A glutamate marks one end of the binding site on holo-[acyl-carrier-protein] synthase from Hyphomicrobiales, at the tip of a strand rich in leucine, isoleucine and glycine. An 86-residue minibinder covers this strand and its neighbors with a sheet and a helix. All structures and binding effects described here are computed, and none has been measured.

Target sequence: MLLIGIGLDLVEIPQFRALYALDDIVVLGRVFSPFELGEAANSTSQIDRLAGRFAAKEAVLKVLGGLQQGTAMTEIEIRASAGQPTIHLSGQAALRAKEMQIKSWLLSITHTQNAAAAVVIASG

Starting binder: MEFEFSTKDYLVILSLKGKKITESLFEKKDGKIKPLSGPKVVEFSNPFSKEERKEMARAAAKGALDKLKEFFGDDVEFKIFENLNN

Modelled complex:
Amino acid sequence: MLLIGIGLDLVEIPQFRALYALDDIVVLGRVFSPFELGEAANSTSQIDRLAGRFAAKEAVLKVLGGLQQGTAMTEIEIRASAGQPTIHLSGQAALRAKEMQIKSWLLSITHTQNAAAAVVIASG
Amino acid sequence: MEFEFSTKDYLVILSLKGKKITESLFEKKDGKIKPLSGPKVVEFSNPFSKEERKEMARAAAKGALDKLKEFFGDDVEFKIFENLNN
């Protein structure tokens, strides 16, 4: 079992909240899948949860080397309906992970009052 | 401020300097430390205090330590270097 990469990202919650309040559902749909939006909508801390998932998506992208041609942010889906957050890849993101021989992901999302931090570990 | 995570075959460094957290991953091979990925940078915007940035860096490092221990077991060595000027 090999450590292939580690990614870190941090999202500032006040800035995230202000940005997404201005750009509404169309902007959210470019970043988050319908599943992610529906899952978060059942939470009184919806913005904090979405900020954490955005940080996780960005951390995954840092491992994959950024957005490749044709890669959408929705191809990196963060699911938490069964407790701890997990990473689910599709499309070009999944193909890139396969090219890198990534077999599994570990994900940690941590919140402070003003930020969400995500750390991902990719292993092969 | 710098967080160092060391295993038999890998070295991970998270560094907080000013408004930036830098993440670097190295492989230990043939007695040498070779870059595997990084450095990757996250930059804070300015509403955060110095202490808030430290808090967030420590939270990220704790998450990394927990997942590295999950992956490698108790073979993860963890060190914190505060006030590092390197």
């Amino acid at each position: 079992m090999l450590l292939i990469g580690i990614g870190l990202d941090l999202v500032e919650i006040p800035q995230f909240r202000a940005l997404y309040a201005l750009d509404d559902i169309v902007v959210l749909g470019r970043v988050f899948s319908p599943f992610e939006l529906g899952e978060a909508a059942n939470s009184t801390s919806q913005i904090d949860r979405l900020a954490g998932r955005f940080a996780a998506k960005e951390a995954v992208l840092k491992v994959l080397g950024g957005l490749q041609q044709g890669t959408a942010m929705t191809e990196i889906e963060i699911r938490a309906s069964a407790g701890q957050p997990t990473i689910h890849l599709s499309g070009q993101a999944a193909l890139r992970a396969k090219e890198m021989q990534i077999k599994s992901w570990l994900l940690s999302i941590t919140h402070t009052q003003n930020a969400a931090a995500a750390v991902v570990i990719a292993s092969g | 401020m710098e967080f160092e995570f060391s295993t038999k075959d890998y070295l991970v460094i998270l560094s907080l300097k000013g408004k930036k957290i830098t993440e670097s991953l190295f492989e230990k091979k043939d007695g040498k430390i070779k870059p595997l990925s990084g450095p990757k940078v996250v930059e804070f915007s300015n509403p955060f205090s110095k202490e808030e940035r430290k808090e967030m860096a420590r939270a990220a490092a704790k998450g990394a330590l927990d997942k590295l221990k999950e992956f490698f077991g108790d073979d993860v060595e963890f060190k914190i270097f505060e006030n590092l000027n390197n």

Each candidate is compared with the reference, the best design so far, which is initially the starting binder.

For the A59→K candidate, predicted affinity relative to the reference rises. This helix position still touches target T110, but lysine also hydrogen-bonds to the backbone of target H111. Its reach and polar tip probably account for the gain, and K59 is carried forward.

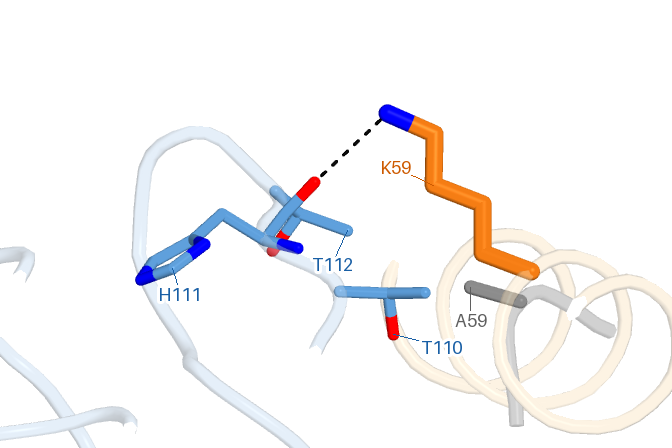
A59→K beside target T110, H111 and T112, with the old side chain gray, the new one orange and target residues blue. In every panel, a dashed line is a polar contact in that particular model; the text goes by what most predictions agree on, which may be fewer bonds.

The A60→L candidate is classified as affinity-neutral in the prediction. Alanine on the helix only grazes the target, whereas leucine rests against target L8, T110, A117, A118 and V119. The added contact brings no evident benefit, so A60 stays.

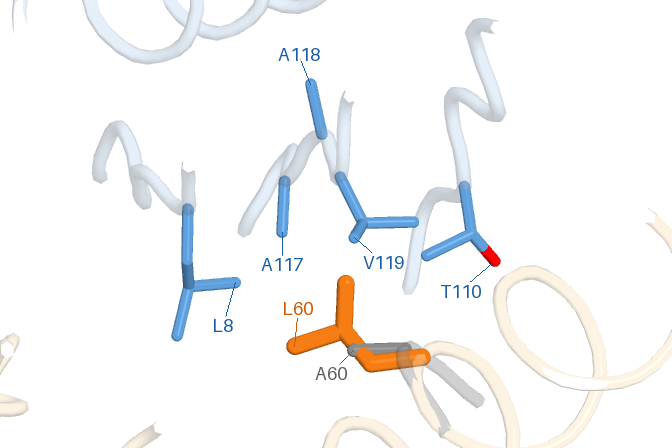
A60→L with target L8, T110, A117, A118 and V119.

The modeled complex suggests that K59→S greatly loosens binding. Serine hydrogen-bonds to target T110, but the bond to the target H111 backbone disappears, as does binder M56's contact with that residue. A short polar group apparently cannot replace a long one, and K59 is kept.

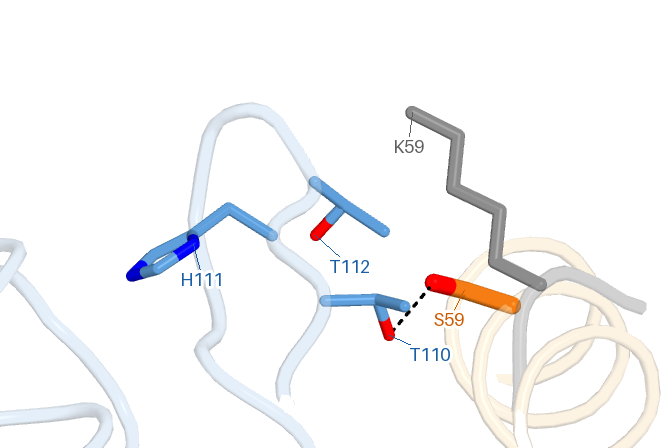
K59→S with target T110, H111 and T112.

For L25→A, the predicted effect on binding is neutral. Shortening this strand residue gives up target L3 and G5, leaving a faint touch on I6. Binder F72 also leaves target L3, while binder L36 settles against it, perhaps compensating. The reference keeps L25.

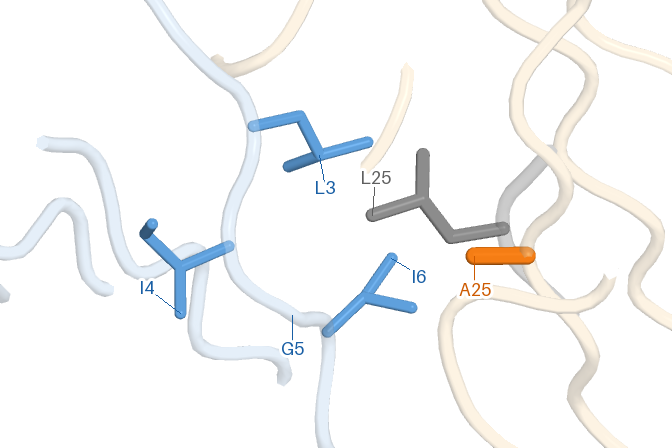
L25→A with target L3, I4, G5 and I6.

With F72→H, predicted affinity falls. Phenylalanine, late in the helix, lies against target L3, while histidine finds no lasting partner. The more polar ring is probably a poorer match for leucine, and F72 remains.

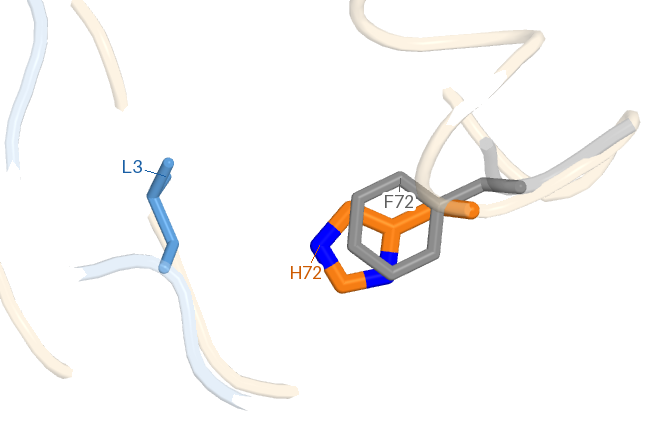
F72→H with target L3.

The prediction classes F71→I as affinity-enhancing. On the helix, phenylalanine touches target M1, L3, L106 and S123, and isoleucine retains only M1 and L106. The contacts do not explain the gain, though a compact, branched side chain may fit more easily. I71 joins the reference.

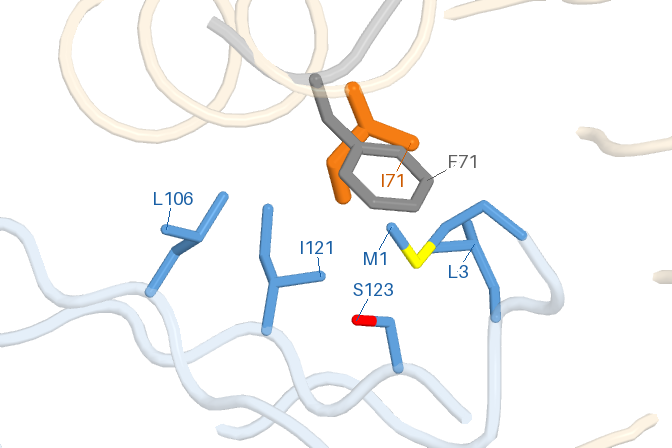
F71→I with target M1, L3, L106, I121 and S123.

Modeling suggests that A60→F leaves binding about the same. The ring reaches target L8, D9, A117 and V119, but binder L14 and I21 lose their hold on target L8. As with leucine, bulk here may merely trade some contacts for others. A60 is retained.

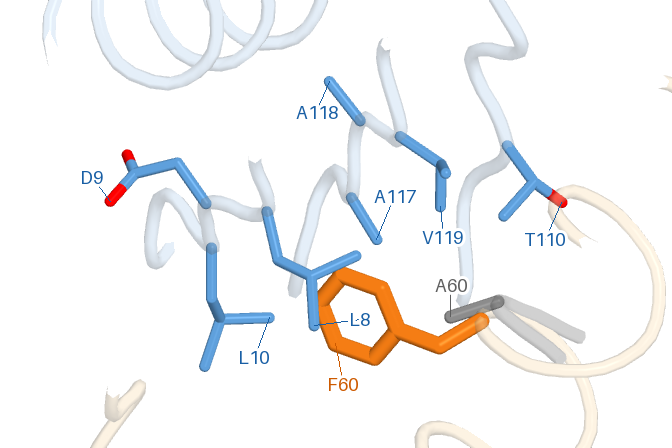
A60→F with target L8, D9, A117, V119 and their neighbors.

The computed call on S45→V is neutral. This loop residue loses its side-chain hydrogen bond to target E12, the glutamate at the end of the site, but keeps its backbone bond to it. The hydroxyl seems dispensable, although S45 stays.

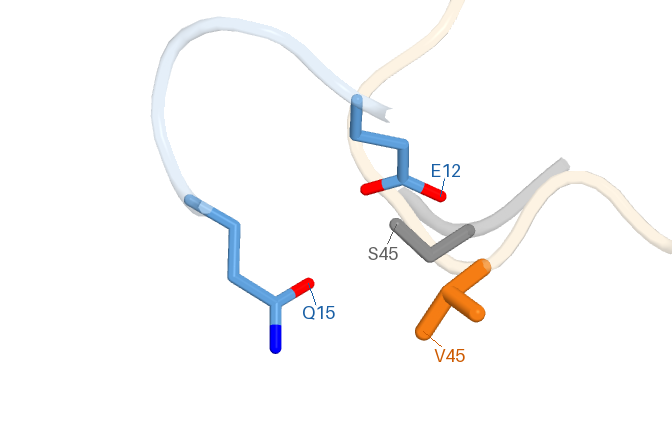
S45→V with target E12 and Q15.

For the E52→V candidate, predicted affinity falls sharply. Glutamate, early in the helix, hydrogen-bonds to target N114, whereas valine makes no stable contact. Losing this polar link to the target's loop is the likely cause, and valine's weak preference for helices may add to it. E52 is kept.

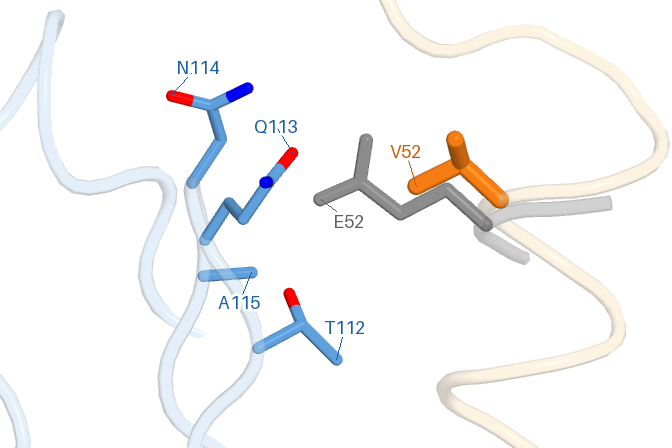
E52→V with target T112, Q113, N114 and A115.

F48→L is predicted to be affinity-neutral. Leucine in this binder loop preserves contact with target N114 and A115 but not E12, and binder E52 gains a bond to the target Q113 backbone. A smaller hydrophobic group appears sufficient. The reference is unchanged.

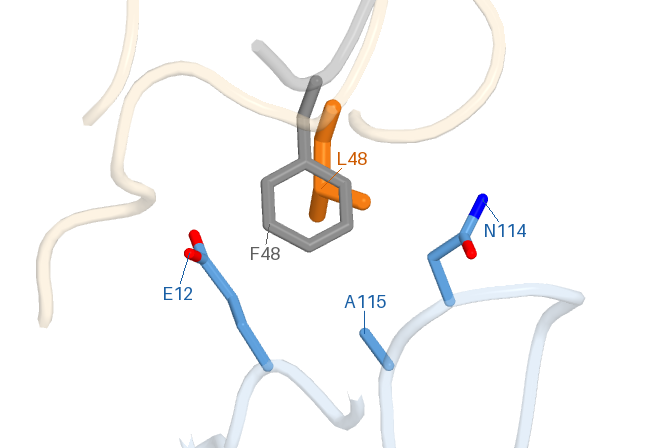
F48→L with target E12, N114 and A115.

In the modeled complex, M56→Y loosens binding substantially. Methionine extends from the helix to target H111, T112, A115, A116 and A117. Tyrosine keeps only A117 of these, adding target L10 and a hydrogen bond to the target D9 backbone. New bonds elsewhere do not offset the loss. A rigid ring probably cannot follow this surface as a flexible chain does, and M56 stays.

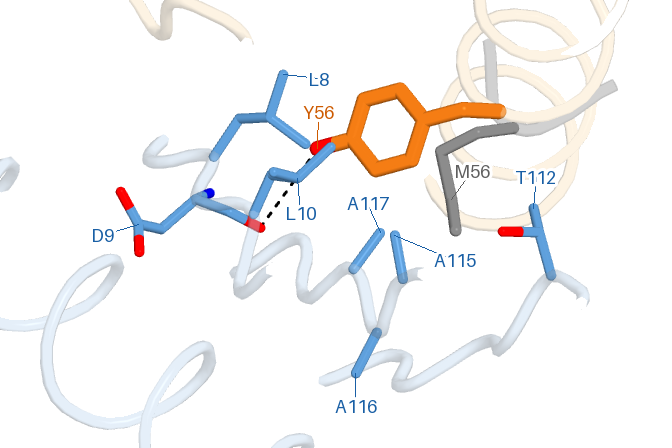
M56→Y with target D9, L10, T112, A115, A116 and A117.

The predicted effect of E23→L is favorable. This strand position moves from touching target I6 and G7 to touching I6 and L8, plausibly because leucine suits these nonpolar side chains better than a carboxylate does. Binder L25 also gains target I6, and binder M56 gains target L10. L23 is carried forward.

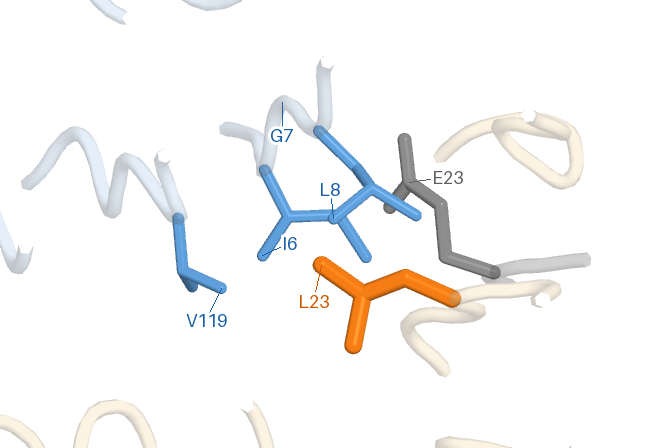
E23→L with target I6, G7, L8 and V119.

With I71→V, predicted affinity stays level. Valine touches target M1 and L106 just as isoleucine does, consistent with a compact hydrophobic residue being enough at this helix position. The reference keeps I71.

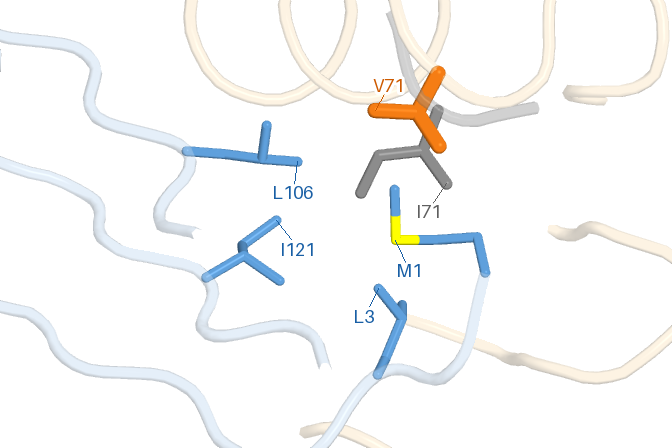
I71→V with target M1, L3, L106 and I121.

The computed classification of S45→M is affinity-neutral. Like valine, methionine keeps only the backbone hydrogen bond to target E12. That bond needs no particular side chain, which may explain the loop's tolerance. S45 remains.

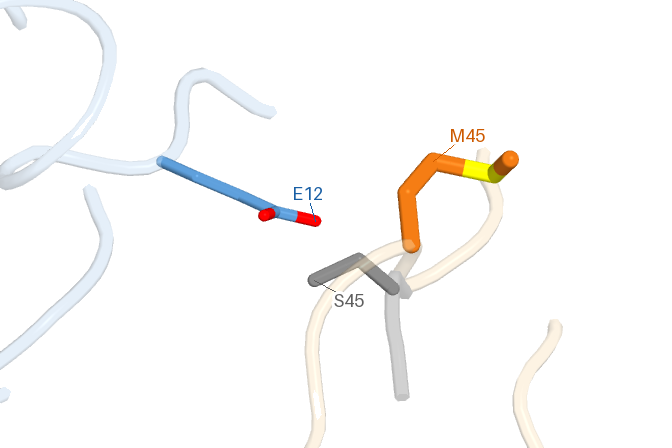
S45→M with target E12.

The model suggests that L25→E hardly alters binding. Contact with target L3, G5 and I6 gives way to a hydrogen bond to the I6 backbone. Binder L36 again takes over from F72 at target L3, and binder V12 meets target I6, so neighbors may cover the loss. L25 stays.

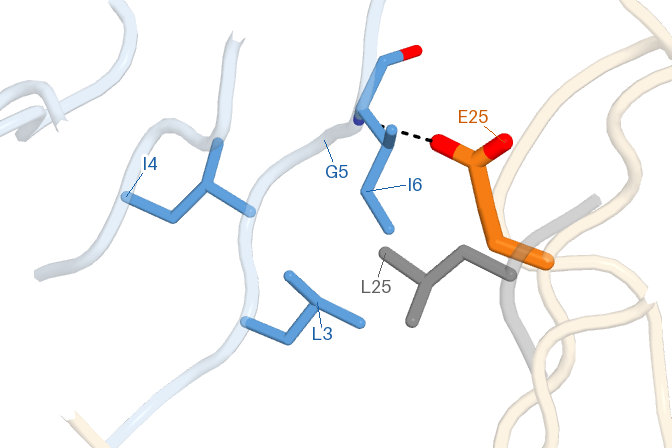
L25→E with target L3, I4, G5 and I6.

For L36→V, the predicted call is neutral. Leucine in this binder loop just brushes target L3, while valine sits against target I4. Exchanging one nonpolar neighbor for another seems to matter little, and the change is not adopted.

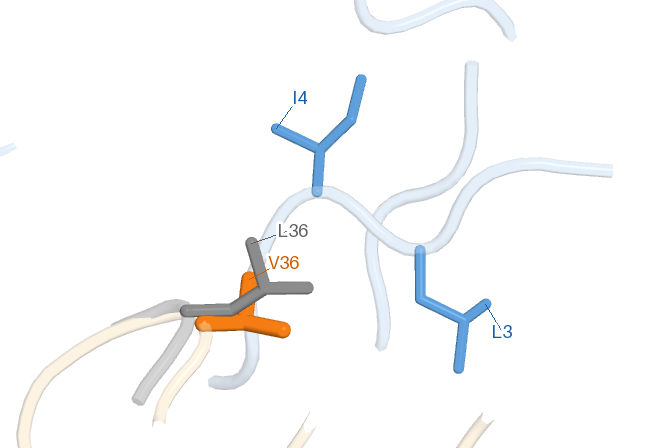
L36→V with target L3 and I4.

For the Y10→Q candidate, expected affinity holds steady. Glutamine on this strand loses target L2 but still touches target L3 and hydrogen-bonds to its backbone. The aromatic ring therefore appears optional, though Y10 is retained.

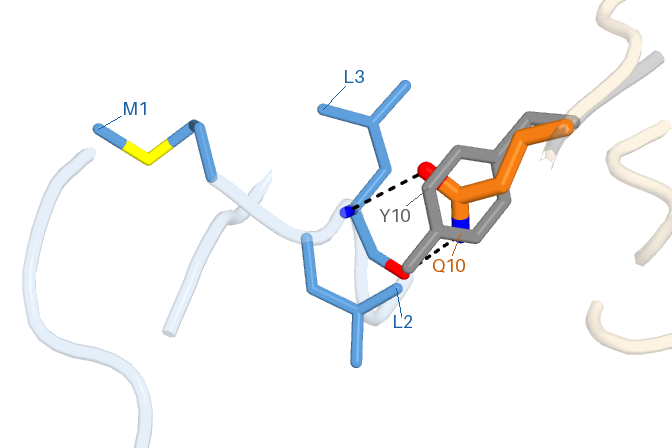
Y10→Q with target M1, L2 and L3.

E43→L is classed as affinity-neutral by the prediction. Either residue at this strand position makes only glancing contact with target L10 and E12, so its chemistry probably has little bearing on the interface. The reference stands.

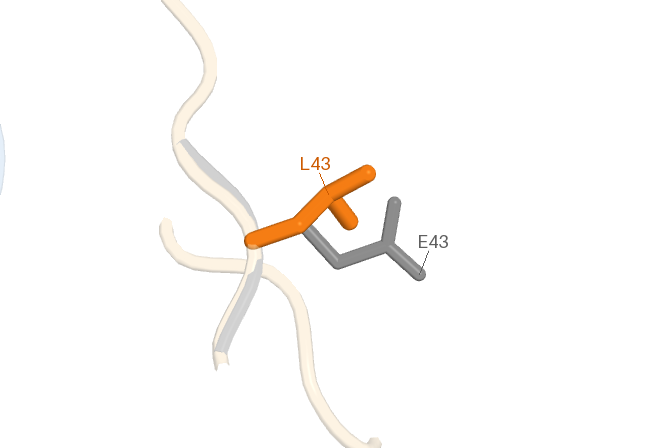
E43→L, with no target residue close enough to be drawn.

The best design overall carries A59→K + F71→I + E23→L. It is predicted to bind far better than the start, and its interface is modeled with confidence.

Final binder: MEFEFSTKDYLVILSLKGKKITLSLFEKKDGKIKPLSGPKVVEFSNPFSKEERKEMARKAAKGALDKLKEIFGDDVEFKIFENLNN

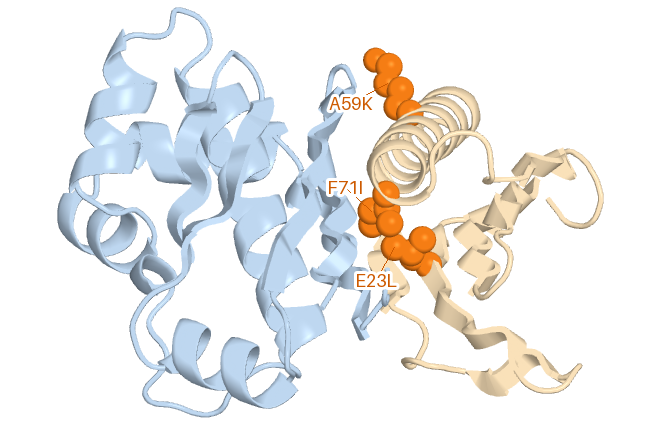
The whole final complex, with the target pale blue, the binder pale orange and the side chains that differ from the start as orange spheres.

The predictions favor a binder whose helix holds the target segment from T110 to A117 with long side chains: glutamate at 52 to hydrogen-bond around target N114, flexible methionine at 56 to follow the surface, and lysine at 59 to reach the target H111 backbone. Valine, tyrosine and serine at those respective positions bring the largest predicted losses.

Along the target's nonpolar N-terminal stretch, they favor hydrophobic partners of suitable size: leucine at binder position 23 against target I6 and L8, isoleucine or valine at 71 against target M1 and L106, and phenylalanine at 72 against target L3. Glutamate at 23, phenylalanine at 71 and histidine at 72 all fare worse.

Binder positions 10, 25, 36, 43, 45 and 48 tolerate the replacements tried, with the backbone-mediated hydrogen bonds at 10 and 45 surviving each of theirs. Extra bulk at 60 earns nothing. In these predictions, matching a side chain's reach and polarity to its partner counts for more than enlarging the area of contact.